# Side-Chain Recognition at the Surface of an ArsR Family Regulator

The target was a DNA-binding transcriptional regulator of the ArsR family from Nocardiopsis.

Target sequence: MLTSEQRLSAIQRLGRALSDPTRCRLLLALLEGPDYPAGLADRLELTRQNVSNHLACLRDCGLVRTQARGRQVSYELVDASLAHALEDLLGVVWGTTQPHEPSGPQSSEGQPAEPRK

Starting binder: SEEEERELVKRVFEVVRERYALTPEDRELLEELERLFDEEGDVALVGSYLVVFLYLLYRRRRRRQ

Here is the predicted structure of the unmutated complex.
């Protein structure tokens, strides 16, 4: 079991890897789903080489993984836990701090109840 | 602005303290991260630390499945 100092050091090491603005943008883009380096480059208006270099860093840090799709390789967040962490932080940044959002169409408020019959 | 960003980070610390079932070790780590923010004030870096903190918290819970 790691000591508190070792856990803090690990958080700082991974956090420094994340603090790059481009790597953050890539992680947020991948929150929407897996994508290819070319697609990410287009979406973020970056060169493909720049995106590929940052994705390699994220892969080496264990934050993204790859999946073969024929001749191409897509990237995605390493697991659902990272996605949840990013979603919680985004909720606070955009002024939404309560992840216990109402589920279903009624929570979208104001819309008519769905007829079931 | 920098003041709005700092307030946002402090809100995230409050949310994490209030919403998550933290072990004493997790609380100690969170307090240390907040002290680092108070000393440095680098919103991007501390924000990244919080993402990692939450990631590790969620990953621990997921492993129990």
């Amino acid at each position: 079991m790691l000591t508190s100092e070792q856990r803090l050091s690990a958080i700082q090491r991974l956090g420094r890897a994340l603090s790059d603005p481009t790597r953050c943008r890539l992680l947020l883009a991948l929150l929407e789903g897996p994508d290819y380096p070319a697609g990410l480059a287009d979406r973020l208006e970056l060169t493909r080489q720049n995106v590929s270099n940052h994705l390699a860093c994220l892969r080496d840090c264990g934050l993204v993984r790859t999946q073969a799709r024929g001749r191409q390789v897509s990237y995605e967040l390493v697991d659902a836990s990272l996605a949840h962490a990013l979603e919680d932080l985004l909720g606070v940044v955009w002024g939404t701090t309560q992840p216990h959002e109402p589920s279903g169409p009624q929570s979208s408020e104001g819309q008519p109840a769905e007829p079931r019959k | 602005s920098e003041e709005e960003e700092r307030e946002l980070v402090k809100r995230v610390f409050e949310v994490v303290r209030e919403r998550y079932a933290l072990t004493p070790e997790d609380r100690e780590l969170l307090e240390e991260l907040e002290r680092l923010f108070d000393e440095e004030g680098d919103v991007a870096l501390v924000g990244s630390y919080l993402v990692v903190f939450l990631y590790l918290l969620y990953r621990r819970r997921r492993r129990r499945q």

Every structure and binding outcome here came from computation, not measurement.

## Step 1: V15->S and Y58->V

Binder V15, in helix 1, rested on target V92, while Y58, in helix 3, lay along target S81, H84 and A85 and hydrogen-bonded to D88. In the predictions, the edits appeared to compromise binding, so the starting design remained the running best. No reliable complex emerged. Both side chains had shrunk, and lost packing was a plausible cause.

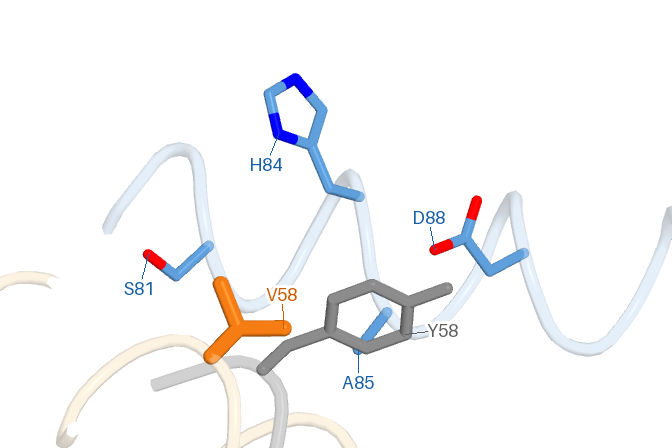
Y58->V beside target S81, H84, A85 and D88, with the old side chain gray, the new one orange and target residues blue. These views use one predicted model apiece and draw its polar contacts as dashes; the text counts only contacts that most of the models share.

## Step 2: L29->I, S48->R and V52->T

Binder L29, in helix 2, touched target R7, L8 and I11. In helix 3, S48 met target G15, L18 and S19, hydrogen-bonding to the S19 backbone, and V52 met I11 and L14. With these edits present, the binder's hold was predicted to loosen, and they were dropped. Its placement became uncertain. Arginine may have crowded the surface at G15, or threonine's hydroxyl may have suited its nonpolar neighbours poorly.

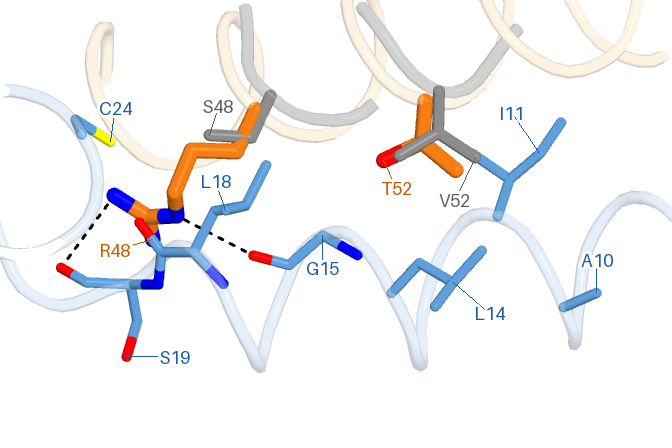
S48->R and V52->T near target I11, L14, G15, L18 and S19.

## Step 3: L36->I and Y55->F

Binder L36, in helix 2, leaned on target Q12. Y55, in helix 3, touched target S81 and L82 and hydrogen-bonded to D79. Carrying both edits, the design was predicted to be a stronger binder and became the running best.

I36 only grazed target L8 and Q12, but F55 added contacts with L63 and V78, and binder R59 gained a salt bridge to D79. Losing the hydroxyl probably let the ring settle among nonpolar groups, although neither edit was tested alone.

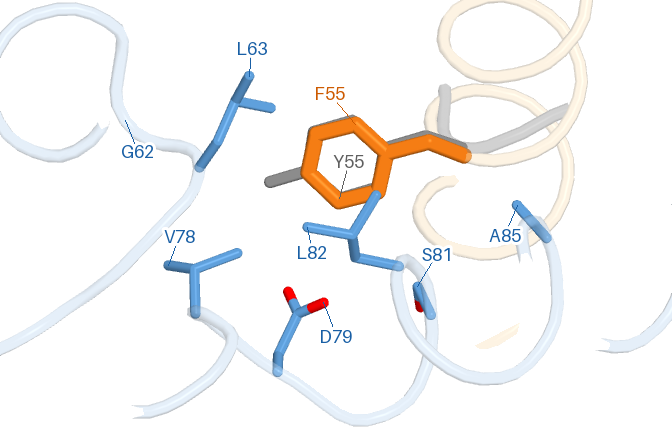
Y55->F among target L63, V78, D79, S81 and L82.

## Step 4: L8->I and Y49->R

Binder L8, in helix 1, touched target V93, and Y49, in helix 3, covered target I11, Q12 and G15. The edits left predicted binding essentially unchanged and were not kept. I8 moved to target T97, and binder L50 gained contact with L89. R49 retained the tyrosine's partners despite approaching the like-charged target R16, perhaps because its long stem could stand in for the ring.

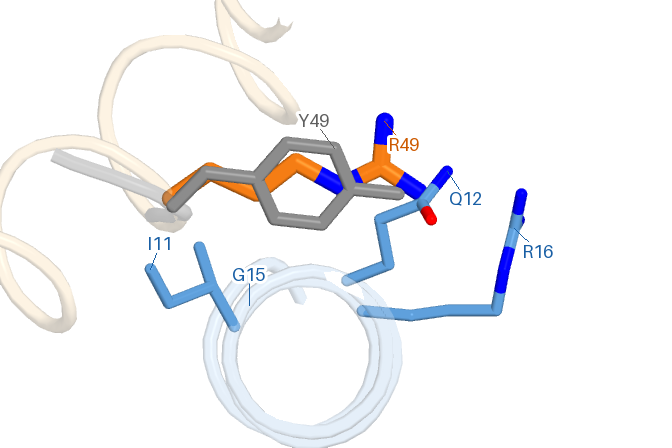
Y49->R beside target I11, Q12, G15 and R16.

## Step 5: F55->I and R59->L

Binder F55 sat against target L63, V78, S81 and L82. One turn along, R59 paired with target D79 and made a backbone hydrogen bond to S81. The variant complex was predicted to bind far less tightly than the running best and was discarded. The model found no dependable arrangement, plausibly because a ring and a neighbouring salt bridge had disappeared together.

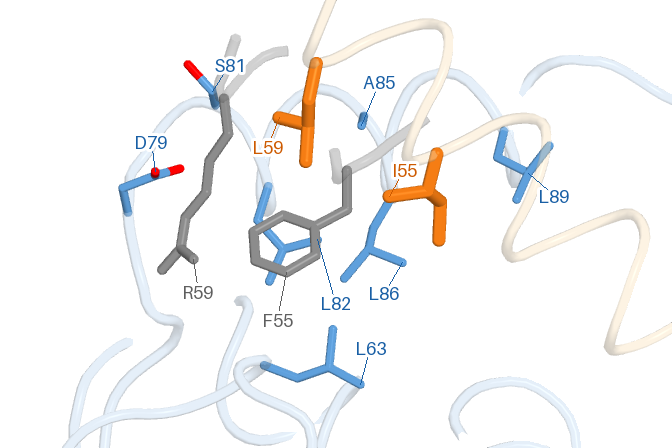
F55->I and R59->L near target L63, D79, S81 and L82.

## Step 6: Y49->L and R62->K

Binder Y49 covered target I11, Q12 and G15, while R62, late in helix 3, brushed A80 and S81. Following the edits, the complex showed greatly impaired predicted binding, and neither was retained. L49 kept the same partners, K62 still brushed S81, and binder E25 and L56 even gained contacts with target R7 and I11. The contacts did not explain the decline.

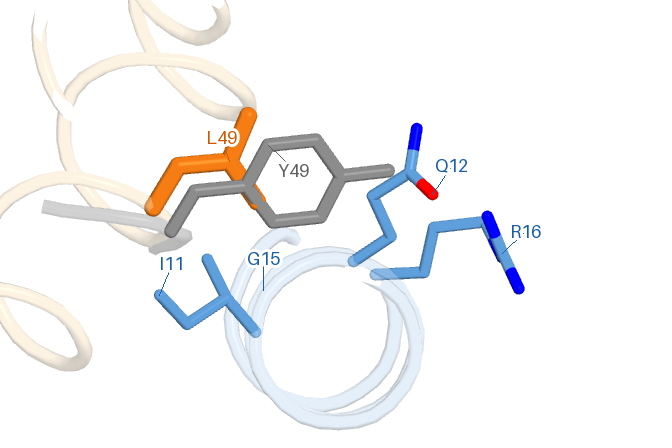
Y49->L beside target I11, Q12 and G15.

## Step 7: L33->V and F55->L

Binder L33, in helix 2, touched target L8 and I11, and F55 reached target L63 and V78. In the model, the edits appeared to compromise binding severely and were rejected. V33 lost L8, and L55 kept only S81 and L82. Binder R59 also lost its backbone bond to S81, though L56 gained target I11. The smaller side chains probably left both patches underfilled.

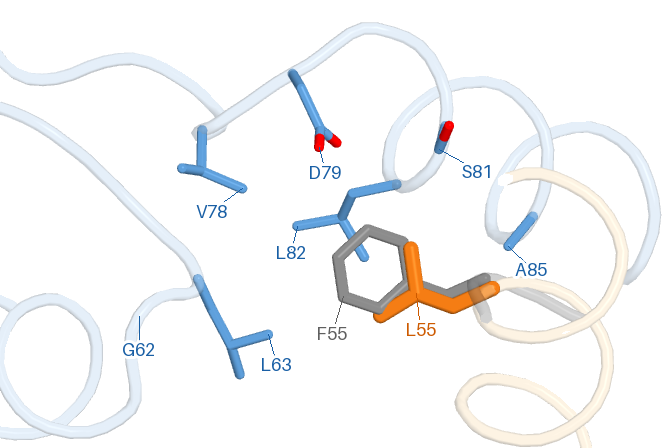
F55->L near target L63, V78, S81 and L82.

## Step 8: V52->A and Y58->R

Binder V52 nestled against target I11 and L14, and Y58 spanned target S81, H84, A85 and D88. With both edits present, the binder's hold was expected to loosen greatly, so the running best stood. No trustworthy complex was obtained. Alanine may have left a gap against I11 and L14, but the arginine's contribution could not be separated.

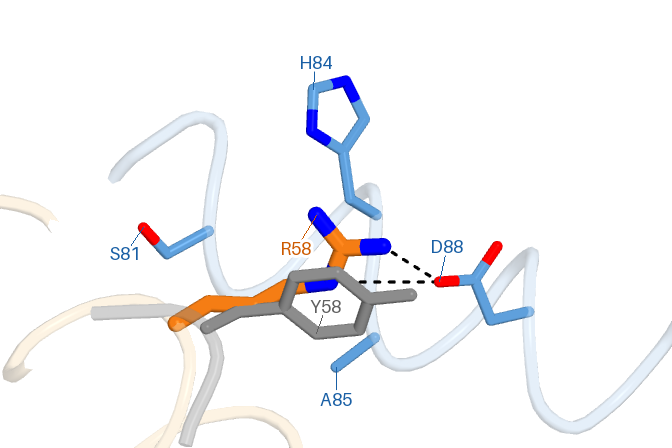
Y58->R beside target S81, H84, A85 and D88.

## Step 9: Y49->F and F55->Y

These edits moved a hydroxyl from binder position 49, over target I11, Q12 and G15, to position 55, against L63, V78, S81 and L82. Carrying them, the design was predicted to be a much weaker binder and was set aside.

F49 kept its partners, but Y55 exchanged L63 and V78 for a hydrogen bond to D79, and binder L29 lost target I11. This echoed step 3 in reverse, suggesting that nonpolar packing was worth more here than the polar bond, although F49 may also have mattered.

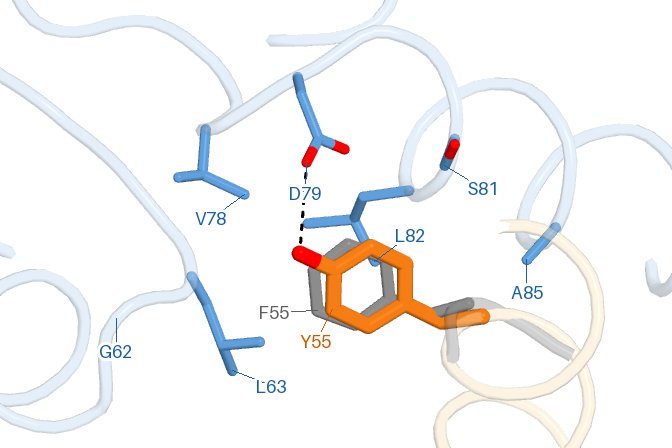
F55->Y among target L63, V78, D79, S81 and L82.

## Step 10: L54->R and F55->W

Binder L54, in helix 3, touched target A85, next to F55 on its nonpolar patch. The edits weakened predicted binding and were not adopted. R54 added a salt bridge to target D88, and W55 kept the phenylalanine's partners while hydrogen-bonding to D79. However, binder R59 lost its backbone bond to S81, so the bulkier pair may have nudged the helix out of position.

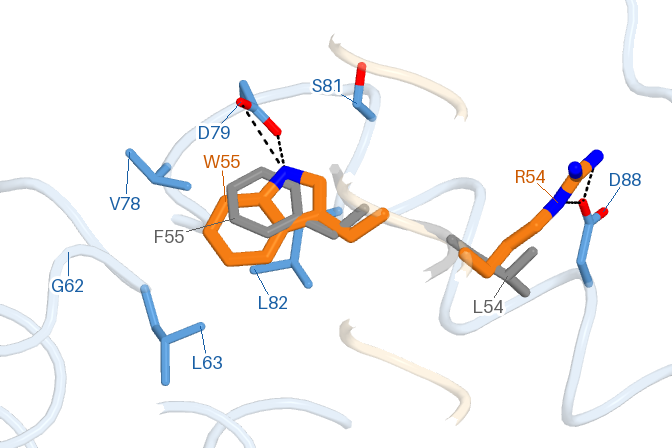
L54->R and F55->W near target L63, V78, D79, L82 and D88.

## Step 11: E25->M and V51->Q

Binder E25, in helix 2, only skimmed target R7, whereas V51, in helix 3, met target L18, L86 and L89. The variant complex was computed to bind far less tightly, and the edits were abandoned. No clear binding mode remained. A polar amide among leucines was the likelier culprit, since burying one without hydrogen-bond partners is costly.

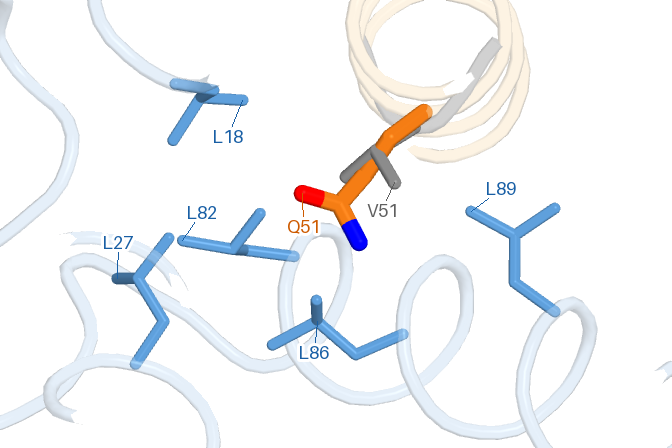
V51->Q among target L18, L86 and L89.

## Step 12: L29->F and Y58->F

Binder L29 touched target R7, L8 and I11, and the Y58 hydroxyl bonded to target D88. Following the edits, the complex showed impaired predicted binding, leaving the running best in place. Both rings kept their predecessors' packing partners, but the D88 bond vanished. Binder L33 and F53 lost target I11, while L56 gained it and E25 paired with R7. Either the missing bond or this repacking could have been responsible.

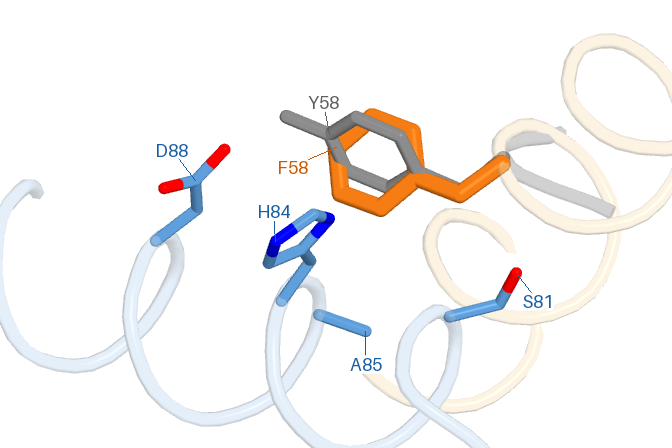
Y58->F beside target S81, H84, A85 and D88.

## Step 13: Y49->I and L50->Y

Binder Y49 lay over target I11, Q12 and G15, and its neighbour L50 lightly touched target L89. The edits appeared to compromise modelled binding heavily and were dropped. The binder could not be placed with confidence. Branched isoleucine may have fitted poorly where a flat ring had lain, or tyrosine may have crowded position 50.

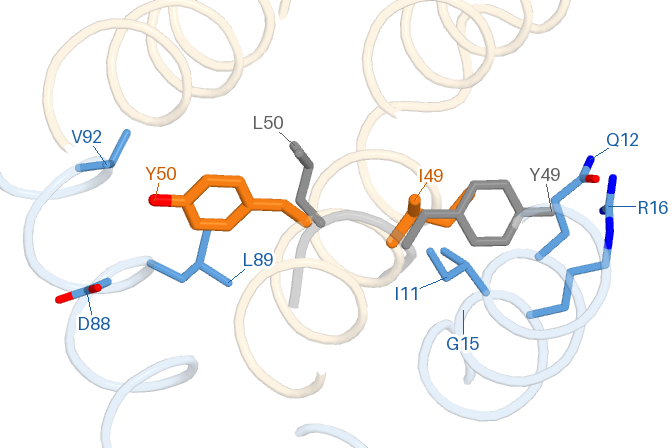
Y49->I and L50->Y near target I11, Q12, G15 and L89.

## Step 14: E32->I and L45->Y

Binder E32, in helix 2, rested on target L8, and L45, early in helix 3, on target R16. With the edits present, the binder's hold was predicted to slacken, and neither was kept. I32 made only glancing contact with L8. Y45 shifted to target S19, while binder S48 lost both its packing and its hydrogen bond there, suggesting that the ring had displaced the serine.

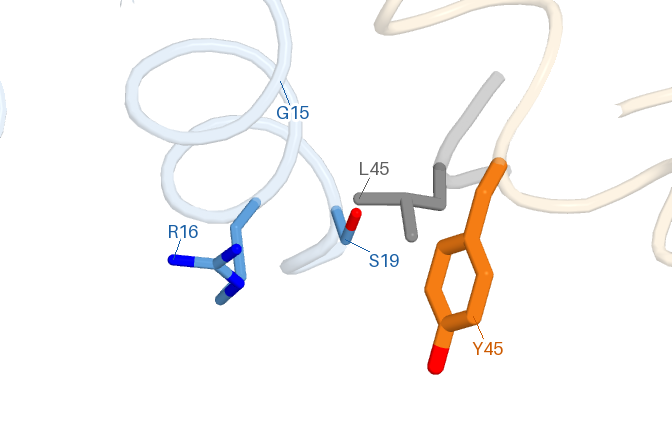
L45->Y near target G15, R16 and S19.

## Step 15: S48->V and L50->G

Binder S48 fitted against target G15, L18 and S19, and L50 skimmed target L89. Carrying these edits, the design was expected to be a far weaker binder and was rejected. Its docking was unresolved. Valine could not supply serine's hydroxyl, and glycine tends to destabilize helices, so either might have been at fault.

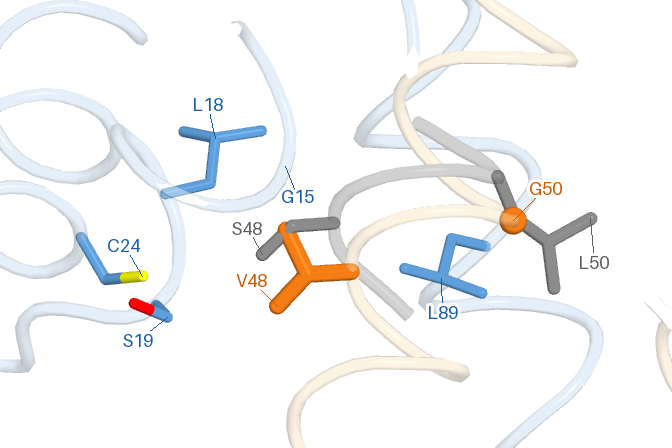
S48->V and L50->G near target G15, L18, S19 and L89.

## Step 16: Y49->Q and F55->L

Binder Y49 covered target I11, Q12 and G15, and F55 occupied the patch at target L63 and V78. The edits sharply weakened predicted binding and were discarded. No convincing complex formed. Leucine had fallen short of that patch in step 7, and removing a second ring may have compounded the loss.

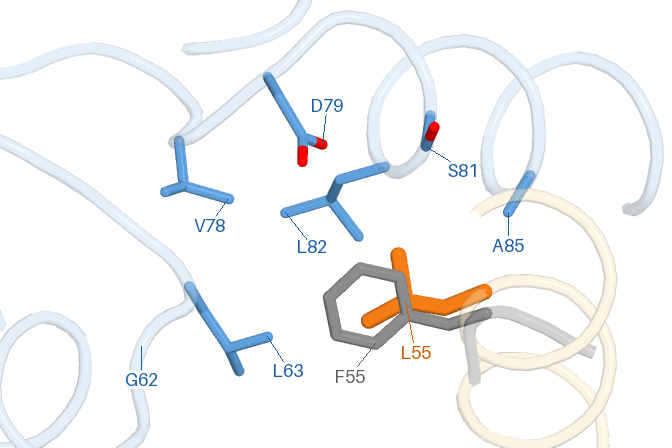
F55->L among target L63, V78, S81 and L82.

## Step 17: Y49->I and Y58->W

Binder Y49 faced target I11, Q12 and G15, while Y58 faced the target helix running from S81 to D88. The variant complex was predicted to bind much less tightly, and the running best was unchanged. The model again settled on no reliable placement. Sharing this result with step 13 cast suspicion on I49, without clearing the bulky tryptophan.

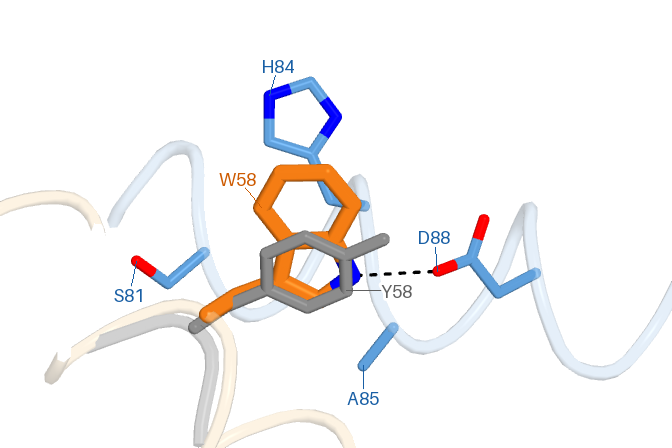
Y58->W beside target S81, H84, A85 and D88.

## Step 18: L8->I and L54->M

Binder L8 touched target V93, and L54 touched target A85. Following the edits, the complex showed greatly improved predicted binding and became the running best.

I8 only brushed target V92 and V93, while M54 reached both A85 and D88. Binder Y58 gained a backbone hydrogen bond to target S81 and a bond to the G104 backbone, though V51 lost L86. Flexible methionine may have seated the helix better. L8->I had also been part of the neutral step 4, which pointed toward M54 without isolating it.

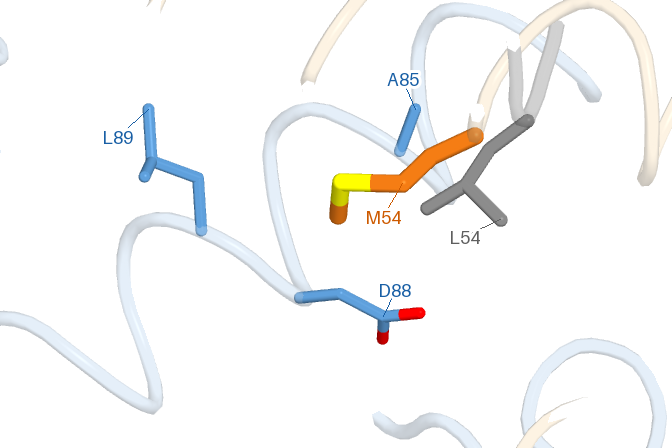
L54->M near target A85, D88 and L89.

## Step 19: E4->I, Y58->R and R63->E

Binder E4, in helix 1, and R63, late in helix 3, had no lasting target contacts. Y58 touched target S81, H84, A85, D88, G104 and P105. In the predictions, the three edits appeared to boost binding, and all were kept.

I4 and E63 likewise made no stable contacts. R58 gave up A85, G104 and P105 but formed a salt bridge with D88. Binder M54 lost D88, and I8 gained target T96. The charge pair was a plausible source of the gain, though the other edits could have acted indirectly. Arginine's fit here also suggested that V52->A had been the liability in step 8.

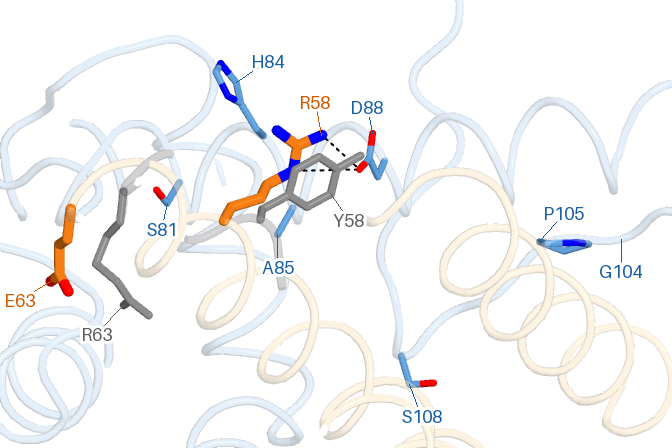
Y58->R and R63->E with target S81, H84, A85, D88 and G104.

## The resulting design

The best design overall came from step 19 and combined E4->I, L8->I, L36->I, L54->M, Y55->F, Y58->R and R63->E. It was predicted to bind far better than the starting design, through a confidently modelled interface.

Final binder: SEEIEREIVKRVFEVVRERYALTPEDRELLEELERIFDEEGDVALVGSYLVVFMFLLRRRRRERQ

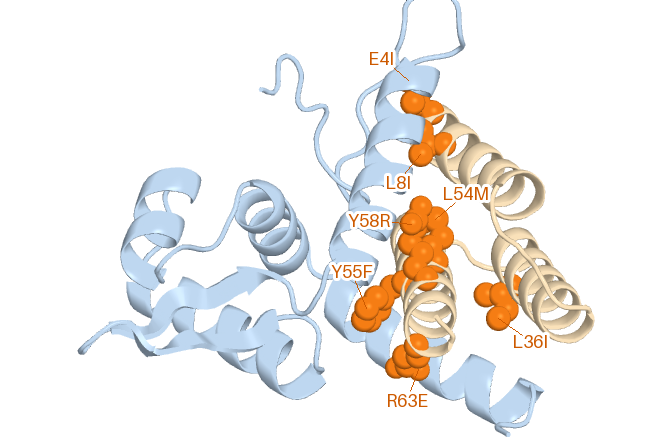
The whole final complex, with the target pale blue, the binder pale orange and side chains that differ from the start as orange spheres.

## What this target wants from a binder

The predictions favored an interface carried by binder helix 3, though edits always came in groups and single-position preferences remain inferences. Its centre suited a small serine at 48, against target G15 and S19, and valines at 51 and 52, against target L18, L89, I11 and L14. Phenylalanine at 55 reached target L63 and V78, and methionine at 54 lay on A85. Position 49 favored tyrosine, with arginine apparently tolerated.

At the edge, the predictions favored arginines at binder 58 and 59, paired with target D88 and D79. Aliphatic side chains at binder 8, 12 and 15 covered target V92 and V93, while those at 29 and 33 supported the contact around target L8 and I11.

The predictions disfavored designs with polar groups at 51 or 52, a smaller residue at 52, more bulk at 45 or 48, glycine at 50, branched aliphatic residues at 49, or any tested replacement for F55. Extra hydrogen bonds and salt bridges did not ensure better predicted binding, and they seemed most useful when the nonpolar core stayed intact.